An antibody Fv modelled against a YgiT-type zinc finger protein

The starting design was an antibody Fv of 239 residues, placed with both its heavy and light variable domains against a YgiT-type zinc finger protein from a Deltaproteobacteria bacterium. Nothing was measured in the laboratory: all structures and all effects on binding came from computation. Residues are numbered sequentially along each chain, without an antibody numbering scheme.

Target sequence: MKTMPGKCSQCGSRTYSGRTTMQTDLIEIQNIPCTVCQECGEEQIGQRVQKNIDKLLERAGKGKLKTRVVVM

Starting design: VH: QVQLVQSGAEVKKPGSSVKVSCKASGGTSRNFIIGWVRQAPGQGLEWVGSVILYDGTPNYARKFQGRVTITADKSSNIAYMELTSLRFEDTAVYYCARSPPRYSLGGGGIASLTFFVWGQGTTVTVSS VL: QSALTQPPSASGSPGQSVTISCTGTYNFLGNYDSFSWYQQHAGKVPKLMIFEVNRRLSGVPDRFSGSKSGNTASLTVSGLQAEDEADYYCSSSDSDSLDVVFGGGTKLTVL

The two are predicted to dock like this:
């Protein structure tokens, strides 16, 4: 499904720009840039941001992070 | 489109257990929480507990602590609520509902559990 | 019993405004920053109307508005219509623990 700018990929409703939290087995990542759908609550995280999250999770899995909480 | 589909109605005897399932479909985000909310006949909404789908961490209302187990299978996007030692007072419709985790939309405090999408409900009747 | 207190009922004639209050108890502290309102018609599943105090979901008429003062959230329905007859629940959650509280509900009758 192709996402229009400012629109939810799931229901087509408008979105709000915001920040979210991801709690995983290894770390909690706070202040993640996202959009939130104003109808279904679906979060959308941009590819650049997701890439940074993936890097953090990889470092956590290798034991290379000193904290369980990371603020973006 | 994001949807929550629950398992079917159950009739149970006092002292037994019930396990209700909730399958989330239609979304691409795996960063969400499934909450369980019940409603006895003629009564209001009552939170039972929630689970963070991604890591399976549950949170239980104090009233249900010790009788409820809420779990998640993130590979299938199914959450489960099991309630044991059933009483007549547990007769209710049990809803699952989906929320983003902690989030902020600017201008203020941190928003927490907000149930944007609801399942159809599962009627649990406790009868002898 | 709930940490959020709502009047059990409210009423108004078509075209009038009605405000439903939702007040936290003494220990309802700053971690409960965000308030939501749910509408439930008889026999139906609940529907989120307003979240984060005053944000309407898509498709919710602008005659529904939310506000907050101290530990009291308010839902105002202006231009009351017959279809607004329903039960209304406020809710809040603790931003740290993620505990959730629902108010006891208000039955809104359109006269």
């Amino acid at each position: 499904m192709k996402t229009m700018p400012g629109k939810c990929s799931q229901c087509g409703s408008r979105t709000y720009s915001g920040r979210t939290t991801m709690q995983t087995d290894l770390i909690e990542i706070q202040n993640i840039p996202c959009t939130v759908c104003q109808e279904c609550g679906e979060e959308q995280i941009g590819q650049r941001v997701q890439k940074n999250i993936d890097k953090l999770l990889e470092r956590a899995g290798k034991g290379k992070l000193k904290t369980r909480v990371v603020v973006m | 489109q994001v949807q929550l589909v629950q398992s079917g109605a159950e009739v149970k005897k006092p002292g037994s257990s019930v396990k209700v399932s909730c399958k989330a479909s239609g979304g691409t985000s795996r960063n969400f929480i499934i909450g369980w909310v019940r409603q006895a006949p003629g009564q209001g909404l009552e939170w039972v507990g929630s689970v963070i789908l991604y890591d399976g961490t549950p949170n239980y209302a104090r009233k249900f602590q010790g009788r409820v187990t809420i779990t998640a299978d993130k590979s299938s996007n199914i959450a489960y609520m099991e309630l044991t030692s059933l009483r007549f007072e547990d007769t209710a419709v049990y809803y699952c509902a989906r929320s983003p985790p902690r989030y902020s939309l600017g201008g203020g405090g941190i928003a927490s559990l907000t149930f944007f999408v609801w399942g159809q409900g599962t009627t649990v009747t406790v009868s002898s | 019993q709930s940490a959020l207190t709502q009047p059990p009922s409210a009423s108004g004639s078509p075209g009038q405004s009605v405000t439903i209050s939702c007040t936290g108890t003494y220990n309802f502290l700053g971690n409960y920053d965000s308030f939501s309102w749910y509408q439930q018609h008889a026999g139906k599943v609940p529907k989120l109307m307003i979240f984060e105090v005053n944000r309407r979901l898509s498709g919710v008429p602008d005659r529904f508005s939310g506000s907050k003062s101290g530990n009291t959230a308010s839902l105002t329905v202006s231009g009351l219509q017959a279809e607004d007859e329903a039960d209304y629940y406020c809710s809040s959650s603790d931003s740290d623990s993620l505990d959730v509280v629902f108010g006891g509900g208000t039955k809104l009758t359109v006269l």

The heavy chain made most of the contacts. Its CDR-H3 ran along a target strand, with heavy R102 and S104 pairing backbone to backbone with target T21 and R19. Heavy T28, S29 and R98 converged on target E42, heavy N31 bridged target T21 and E43, and CDR-H2 lay against target Q23, T24 and D25. Heavy V2, F116 and V117 covered target C40, while the light chain met target Y16, Q38 and E39.

(1) The first design carried heavy T114I, which was expected to reduce affinity relative to the start. This CDR-H3 threonine had no persistent contact with the target, and the isoleucine variant could not be placed with confidence. Removing a hydroxyl may have disturbed the loop itself, but the contacts offered no explanation.

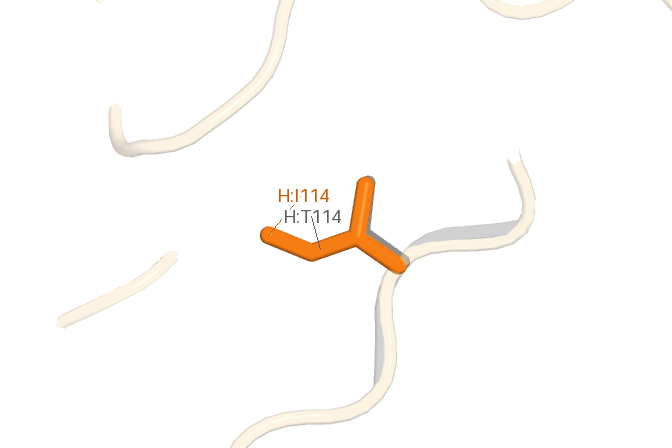
Heavy T114I is laid onto the earlier pose, with the old side chain gray and the new one orange; target residues, blue in these close-ups, are too distant to appear here. These views use one predicted model apiece and draw its polar contacts as dashes; the text follows the consensus of the predictions, so the two can differ.

(2) Heavy N31R, in CDR-H1, was expected to lower affinity. The asparagine had hydrogen-bonded to target E43 and the backbone of target T21 while resting against target M22. Arginine might in principle pair with the glutamate, but no reliable pose emerged, suggesting that its long side chain could not reproduce the close fit of a compact amide.

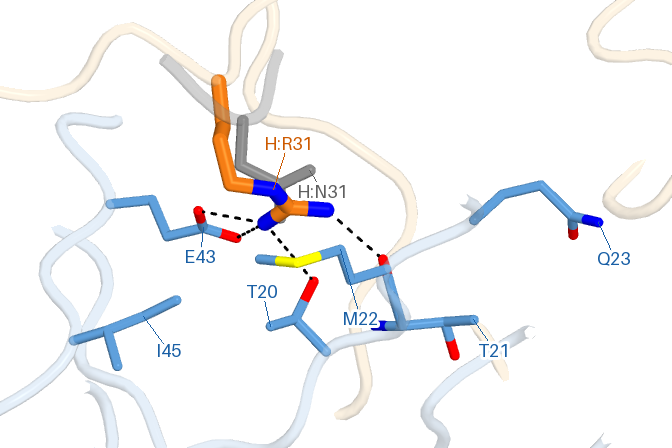
Heavy N31R is shown with target T20, T21, M22, Q23, E43 and I45.

(3) With heavy G27N, also in CDR-H1, a reduction in affinity was expected. The glycine had only grazed target Q10 and E42, and the variant's placement was uncertain. Glycine permits backbone shapes that other residues adopt less readily, so the edit may have unsettled the neighbouring heavy T28 and S29, which held target E42.

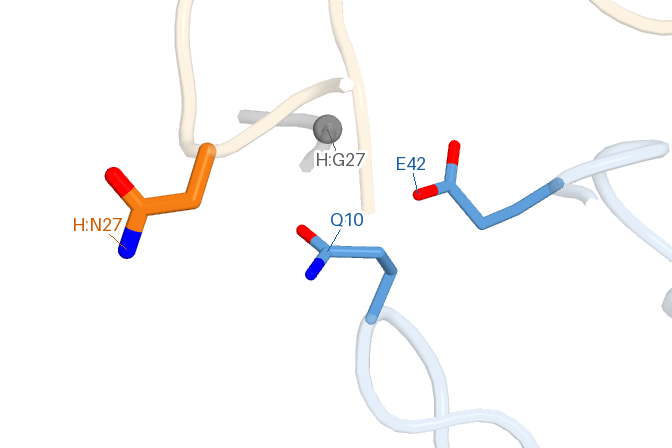
Heavy G27N is laid onto the earlier pose beside target Q10 and E42.

(4) Heavy D55S, in CDR-H2, was expected to enhance affinity, and this became the best design so far. The aspartate had hydrogen-bonded to target Q23 and lain against target T24 and D25, bringing two negative charges close together. Serine kept only the contact with target T24, and heavy R102 lost one hydrogen bond to target T21. Relief of the charge repulsion probably outweighed these losses.

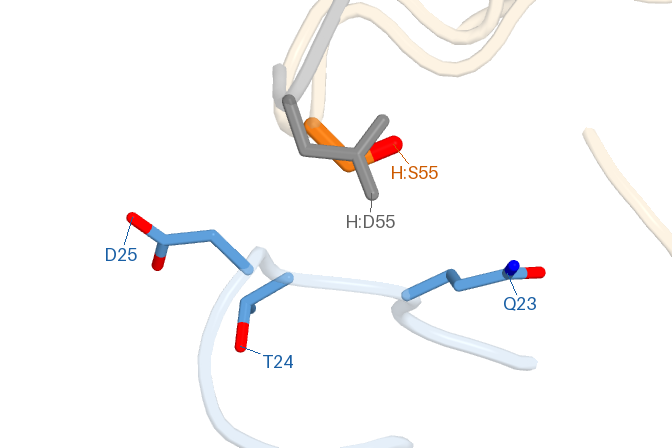
Heavy D55S is shown with target Q23, T24 and D25.

(5) Affinity was expected to fall when heavy S104Y was added to that design. The serine's backbone had paired with that of target R19, whereas the tyrosine made no lasting target contact. Heavy L105 also left target Y16, although heavy G27 and R102 gained hydrogen bonds to target Q10 and T21, respectively. The bulky ring seemingly displaced this stretch of CDR-H3 from the strand.

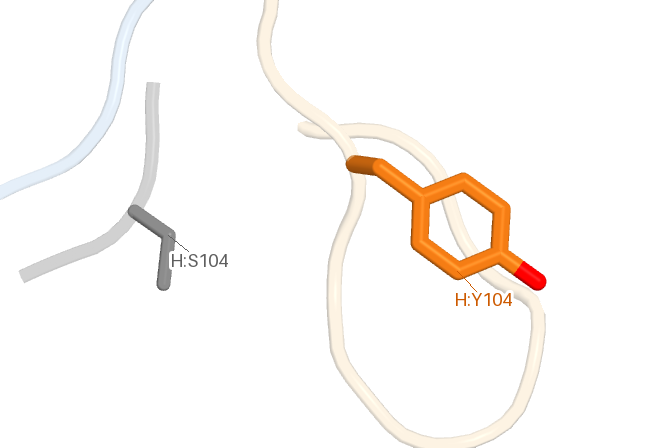
Heavy S104Y is shown with the old binder laid onto the new pose and no target residue near enough to draw.

(6) The next design combined heavy N31R with heavy R102V and was expected to reduce affinity sharply. It had no dependable pose, leaving in doubt both the contacts of heavy N31 and the backbone hydrogen bonds from heavy R102 to target T20 and T21. Since the arginine at heavy position 31 had already been unfavourable alone, the valine's share could not be judged.

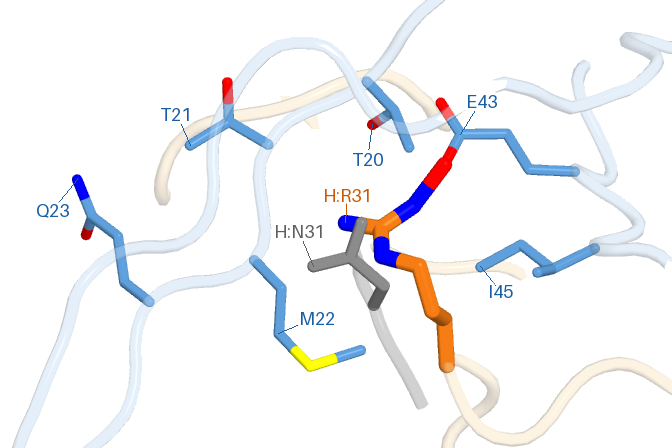
Heavy N31R, one of two edits in this design, is shown with target T20, T21, M22, Q23, E43 and I45.

(7) Pairing heavy N31R with light S58T was expected to cause a large loss of affinity. Light S58, in CDR-L2, had made a backbone-to-backbone hydrogen bond with target Q38, which threonine could in principle retain. The complex was too uncertain to show whether it did, and the light-chain edit could not be separated from the loss of the heavy-chain asparagine.

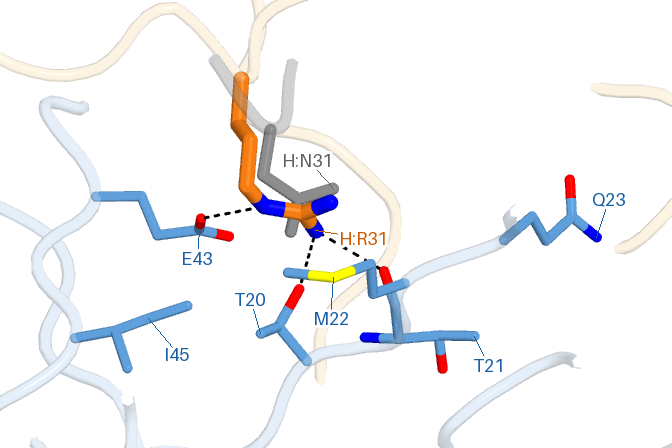
Heavy N31R, from the design also carrying light S58T, is shown with target T20, T21, M22, Q23, E43 and I45.

(8) Heavy Y54T was expected to enhance affinity, and it joined heavy D55S in the best design so far. The tyrosine had leaned on target M22 and T24, while the threonine hydrogen-bonded to the backbone of target Q23. Heavy S55 now packed against target Q23, heavy T57 hydrogen-bonded to it, and framework residue heavy K74 formed a salt bridge with target D25. The smaller side chain apparently let CDR-H2 settle closer, bringing a complementary charge to the aspartate.

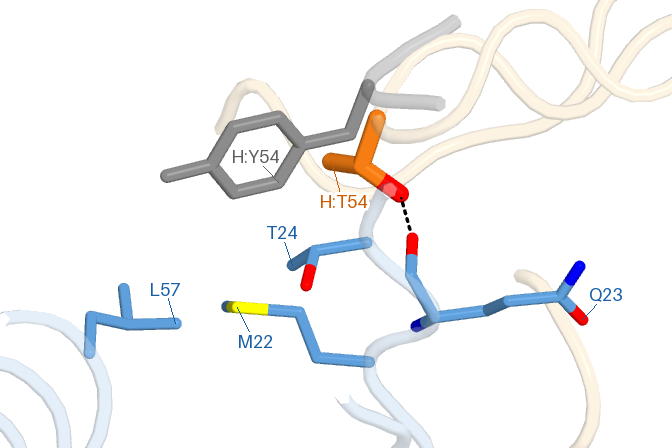
Heavy Y54T is shown with target M22, Q23, T24 and L57.

(9) Together, heavy T57K and heavy L105H were expected to reduce affinity. The threonine's hydrogen bond to target Q23 dwindled to a faint contact from lysine. The leucine had packed against target Y16 and V36, whereas the more polar histidine only brushed target Y16 and S17. Despite new packing on target M22 and E43, the salt bridge to target D25 disappeared, as did the contact of heavy P100 with target G41. Either edit could have been responsible.

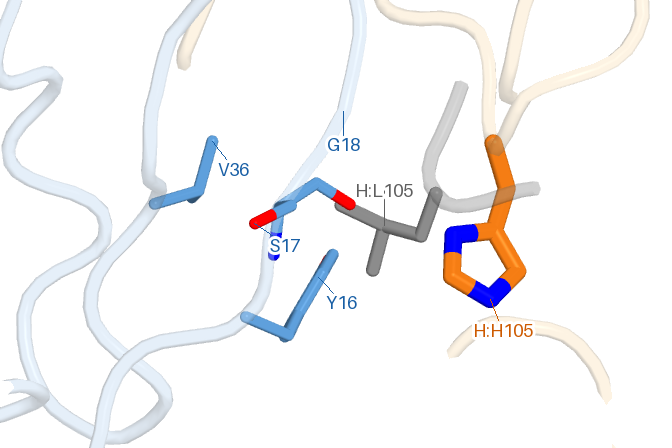
Heavy L105H, one of two edits in this design, is shown with target Y16, S17, G18 and V36.

(10) Heavy S104Y, now made on the design carrying both CDR-H2 edits, was expected to reduce affinity greatly. This time the tyrosine hydrogen-bonded to target E28 and packed against target Q30, but the backbone pairing with target R19 was again lost. Heavy R102 also gave up hydrogen bonds to target T20 and T21, and heavy Y103 left target T20. New side-chain contacts appeared to be a poor exchange for alignment with the strand.

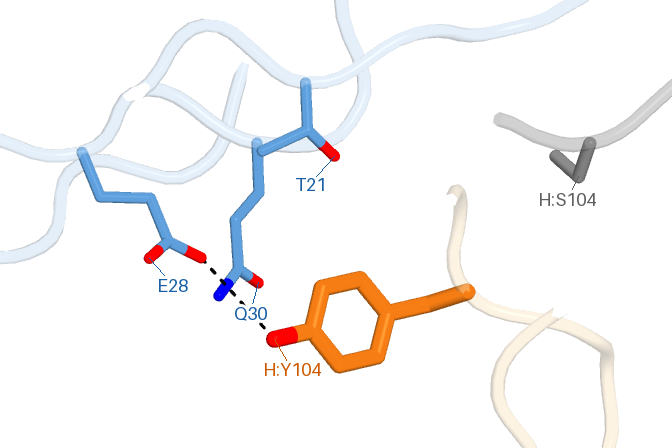
Heavy S104Y is shown with target T21, E28 and Q30, the old binder being laid onto the new pose.

(11) Heavy P101S was expected to leave affinity about the same, and it was not retained. The CDR-H3 proline had made only glancing contact with target T20, T21 and E43. Serine hydrogen-bonded to the backbone of target T21 and, through its own backbone, to target E43, while heavy R102 gained polar contacts with target Q23 and E28. The contacts did not explain why these additions brought no benefit, although greater loop flexibility may have offset them.

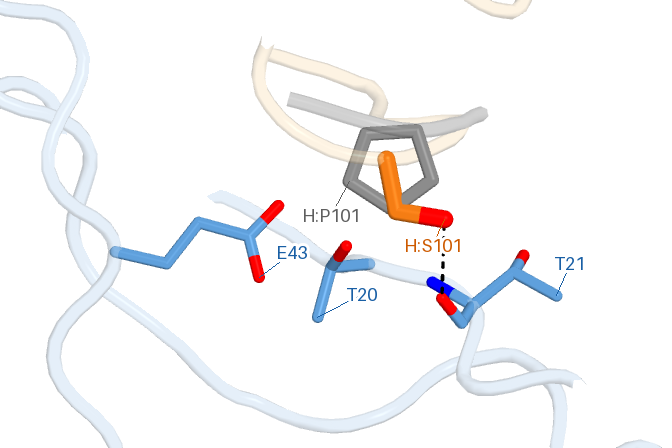
Heavy P101S is shown with target T20, T21 and E43.

(12) When heavy N31R was made alone on the best design so far, a steep drop in affinity was expected. The asparagine had still linked target T21, M22 and E43, and the arginine variant once more lacked a trustworthy pose. The changes in CDR-H2 had therefore not made this edit tolerable, consistent with a local need for a short polar side chain.

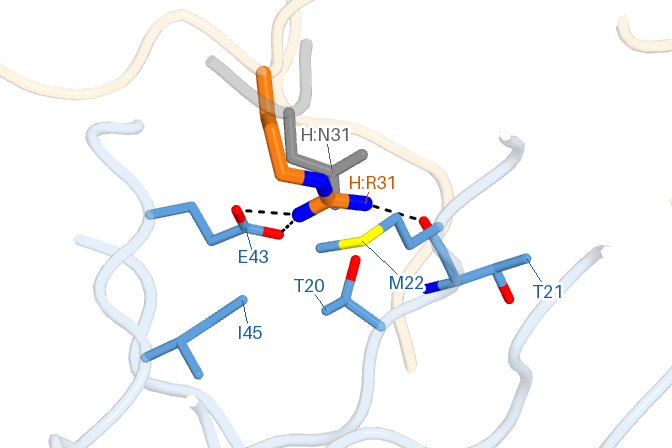
Heavy N31R is shown with target T20, T21, M22, E43 and I45.

(13) The combination of heavy P101N and heavy G109P was expected to enhance affinity, and both edits entered the best design so far. Like serine before it, asparagine bonded to the target T21 backbone and to target E43, but it also packed against target T21 and hydrogen-bonded to target Q23. Heavy N31 gained a hydrogen bond to target T20 and heavy T54 packed on target M22, while heavy T57 and R102 each lost a hydrogen bond. Heavy position 109 made no sustained target contact as either residue, though proline may have stiffened the loop. Neither edit was tested alone, so the gain belonged to the pair.

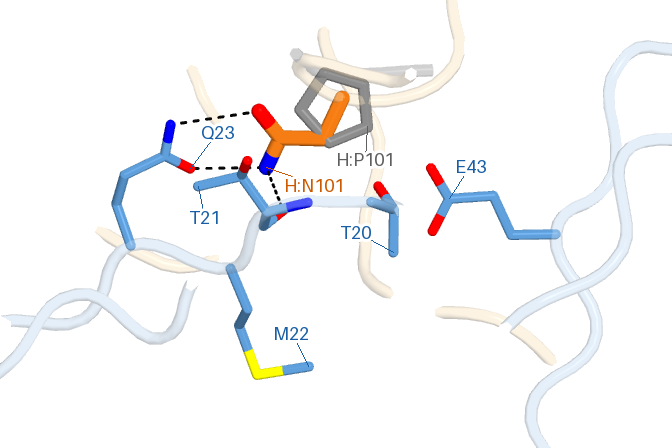
Heavy P101N, one of two edits in this design, is shown with target T20, T21, M22, Q23 and E43.

(14) Heavy T54S was expected to weaken affinity relative to this new design. Serine preserved the hydrogen bond to the target Q23 backbone but lost the packing against target M22. Elsewhere, heavy F116 left target Q38 and heavy G27 gained a hydrogen bond to target Q10. Threonine thus seemed to supply both a well-placed hydroxyl and a useful methyl group, without the bulk of tyrosine.

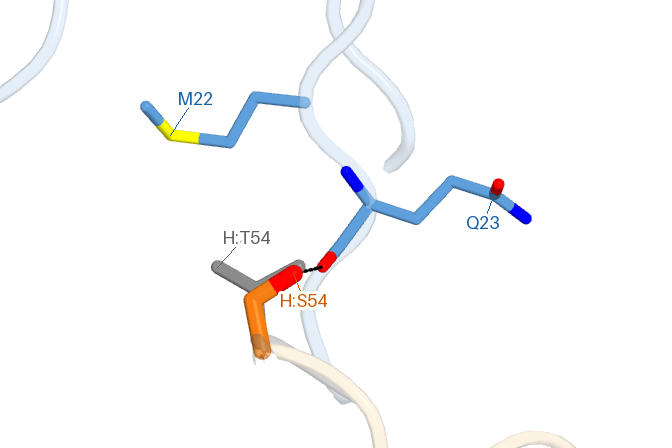
Heavy T54S is shown with target M22 and Q23.

(15) A large reduction in affinity was expected for heavy P100E. This CDR-H3 proline had sat against target G41 and E43, and the variant yielded no credible pose. Glutamate would have brought negative charge close to target E42 and E43 while also removing the ring that constrained the backbone, and either change could have mattered.

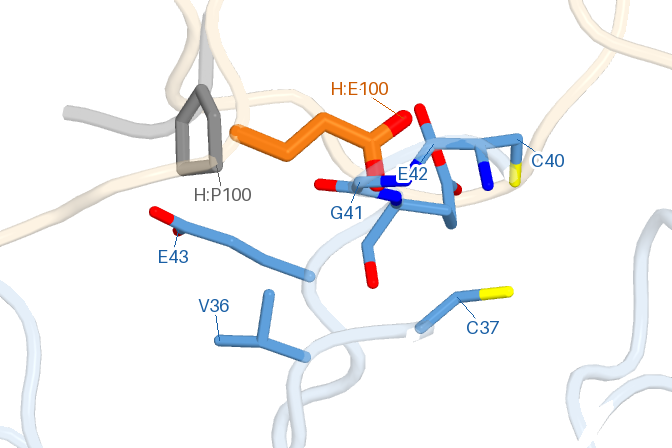
Heavy P100E is laid onto the earlier pose among target V36, C37, C40, G41, E42 and E43.

(16) Heavy L105F was expected to reduce affinity. Leucine had contacted both target Y16 and V36, whereas phenylalanine kept only the former. The backbone pairing of heavy G106 with target S17 was lost, along with the hydrogen bond from heavy N31 to target T20. Taken with the histidine variant, this suggested that a branched aliphatic side chain fitted here better than a flat ring.

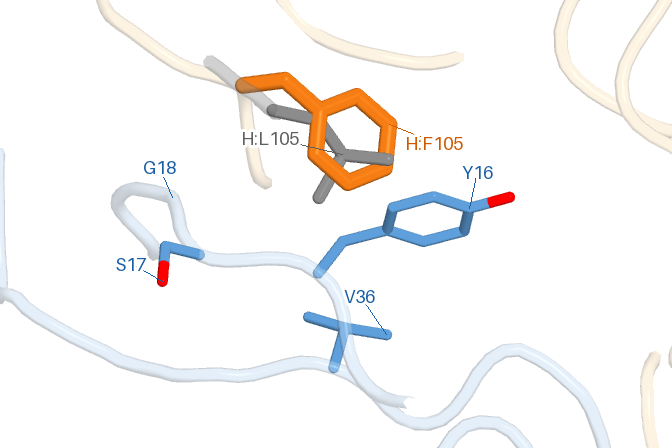
Heavy L105F is shown with target Y16, S17, G18 and V36.

(17) With heavy F116E, affinity was expected to decline severely. The phenylalanine, near the end of CDR-H3, had covered target Q38, C40 and G41, and the glutamate variant could not be positioned reliably. The edit probably removed a hydrophobic support while placing a carboxylate near target E39 and E42.

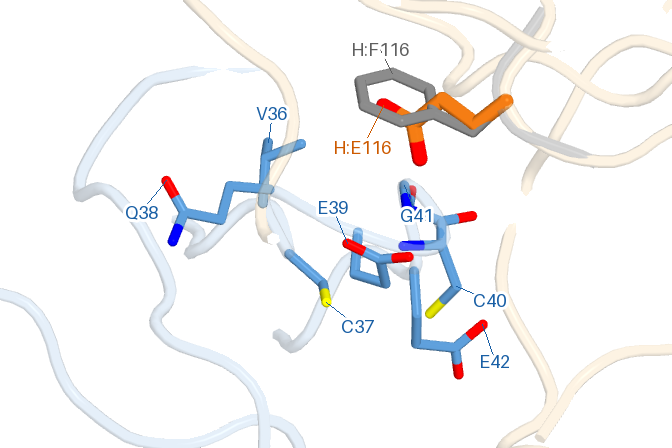
Heavy F116E is laid onto the earlier pose beside target V36, C37, Q38, E39, C40, G41 and E42.

(18) Heavy P100V was expected to diminish affinity greatly. Although valine is uncharged and similar in size to proline, no convincing pose remained to preserve the packing on target G41 and E43. Charge repulsion alone therefore could not account for both results at this position, which pointed instead to proline's ring shape or its restraint of the backbone.

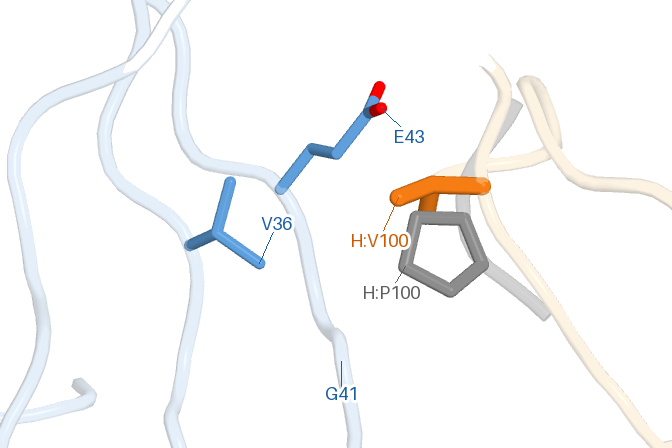
Heavy P100V is shown with target V36, G41 and E43.

The best design overall was design 13, carrying heavy Y54T, D55S, P101N and G109P with an unchanged light chain. It was expected to have much higher affinity than the start, and its interface was predicted with confidence.

Final design: VH: QVQLVQSGAEVKKPGSSVKVSCKASGGTSRNFIIGWVRQAPGQGLEWVGSVILTSGTPNYARKFQGRVTITADKSSNIAYMELTSLRFEDTAVYYCARSPNRYSLGGGPIASLTFFVWGQGTTVTVSS VL: QSALTQPPSASGSPGQSVTISCTGTYNFLGNYDSFSWYQQHAGKVPKLMIFEVNRRLSGVPDRFSGSKSGNTASLTVSGLQAEDEADYYCSSSDSDSLDVVFGGGTKLTVL

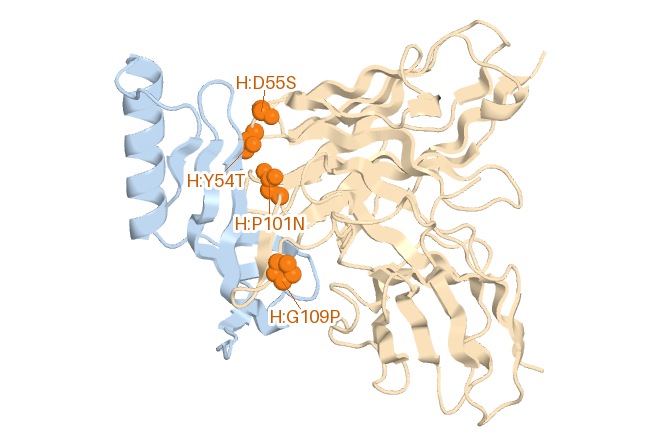
The whole final complex is shown with the target pale blue, the binder pale orange and the side chains that differ from the start as orange spheres.

The predictions favoured a binder whose CDR-H3 paired its backbone with target S17, R19 and T21, with a small serine at heavy 104 and leucine at heavy 105 spanning target Y16 and V36. Around target C40 and G41, they favoured proline at heavy 100 and phenylalanine at heavy 116. Compact amides suited the region between target T21 and E43: asparagine at heavy 31 and, together with proline at heavy 109, at heavy 101. Near target M22 to D25, small neutral hydroxyl-bearing residues were preferred, namely threonine at heavy 54 and serine at heavy 55. Heavy K74, R98 and R102 supplied positive partners for target D25, E42 and E28, and the light chain flanked target Y16 and E39, although these roles were not tested in isolation.

The predictions disfavoured acidic side chains at heavy 55, 100 and 116, arginine at heavy 31, and aromatic rings at heavy 54, 104 and 105. They also argued against treating heavy G27 and T114 as freely replaceable merely because they made little or no contact with the target.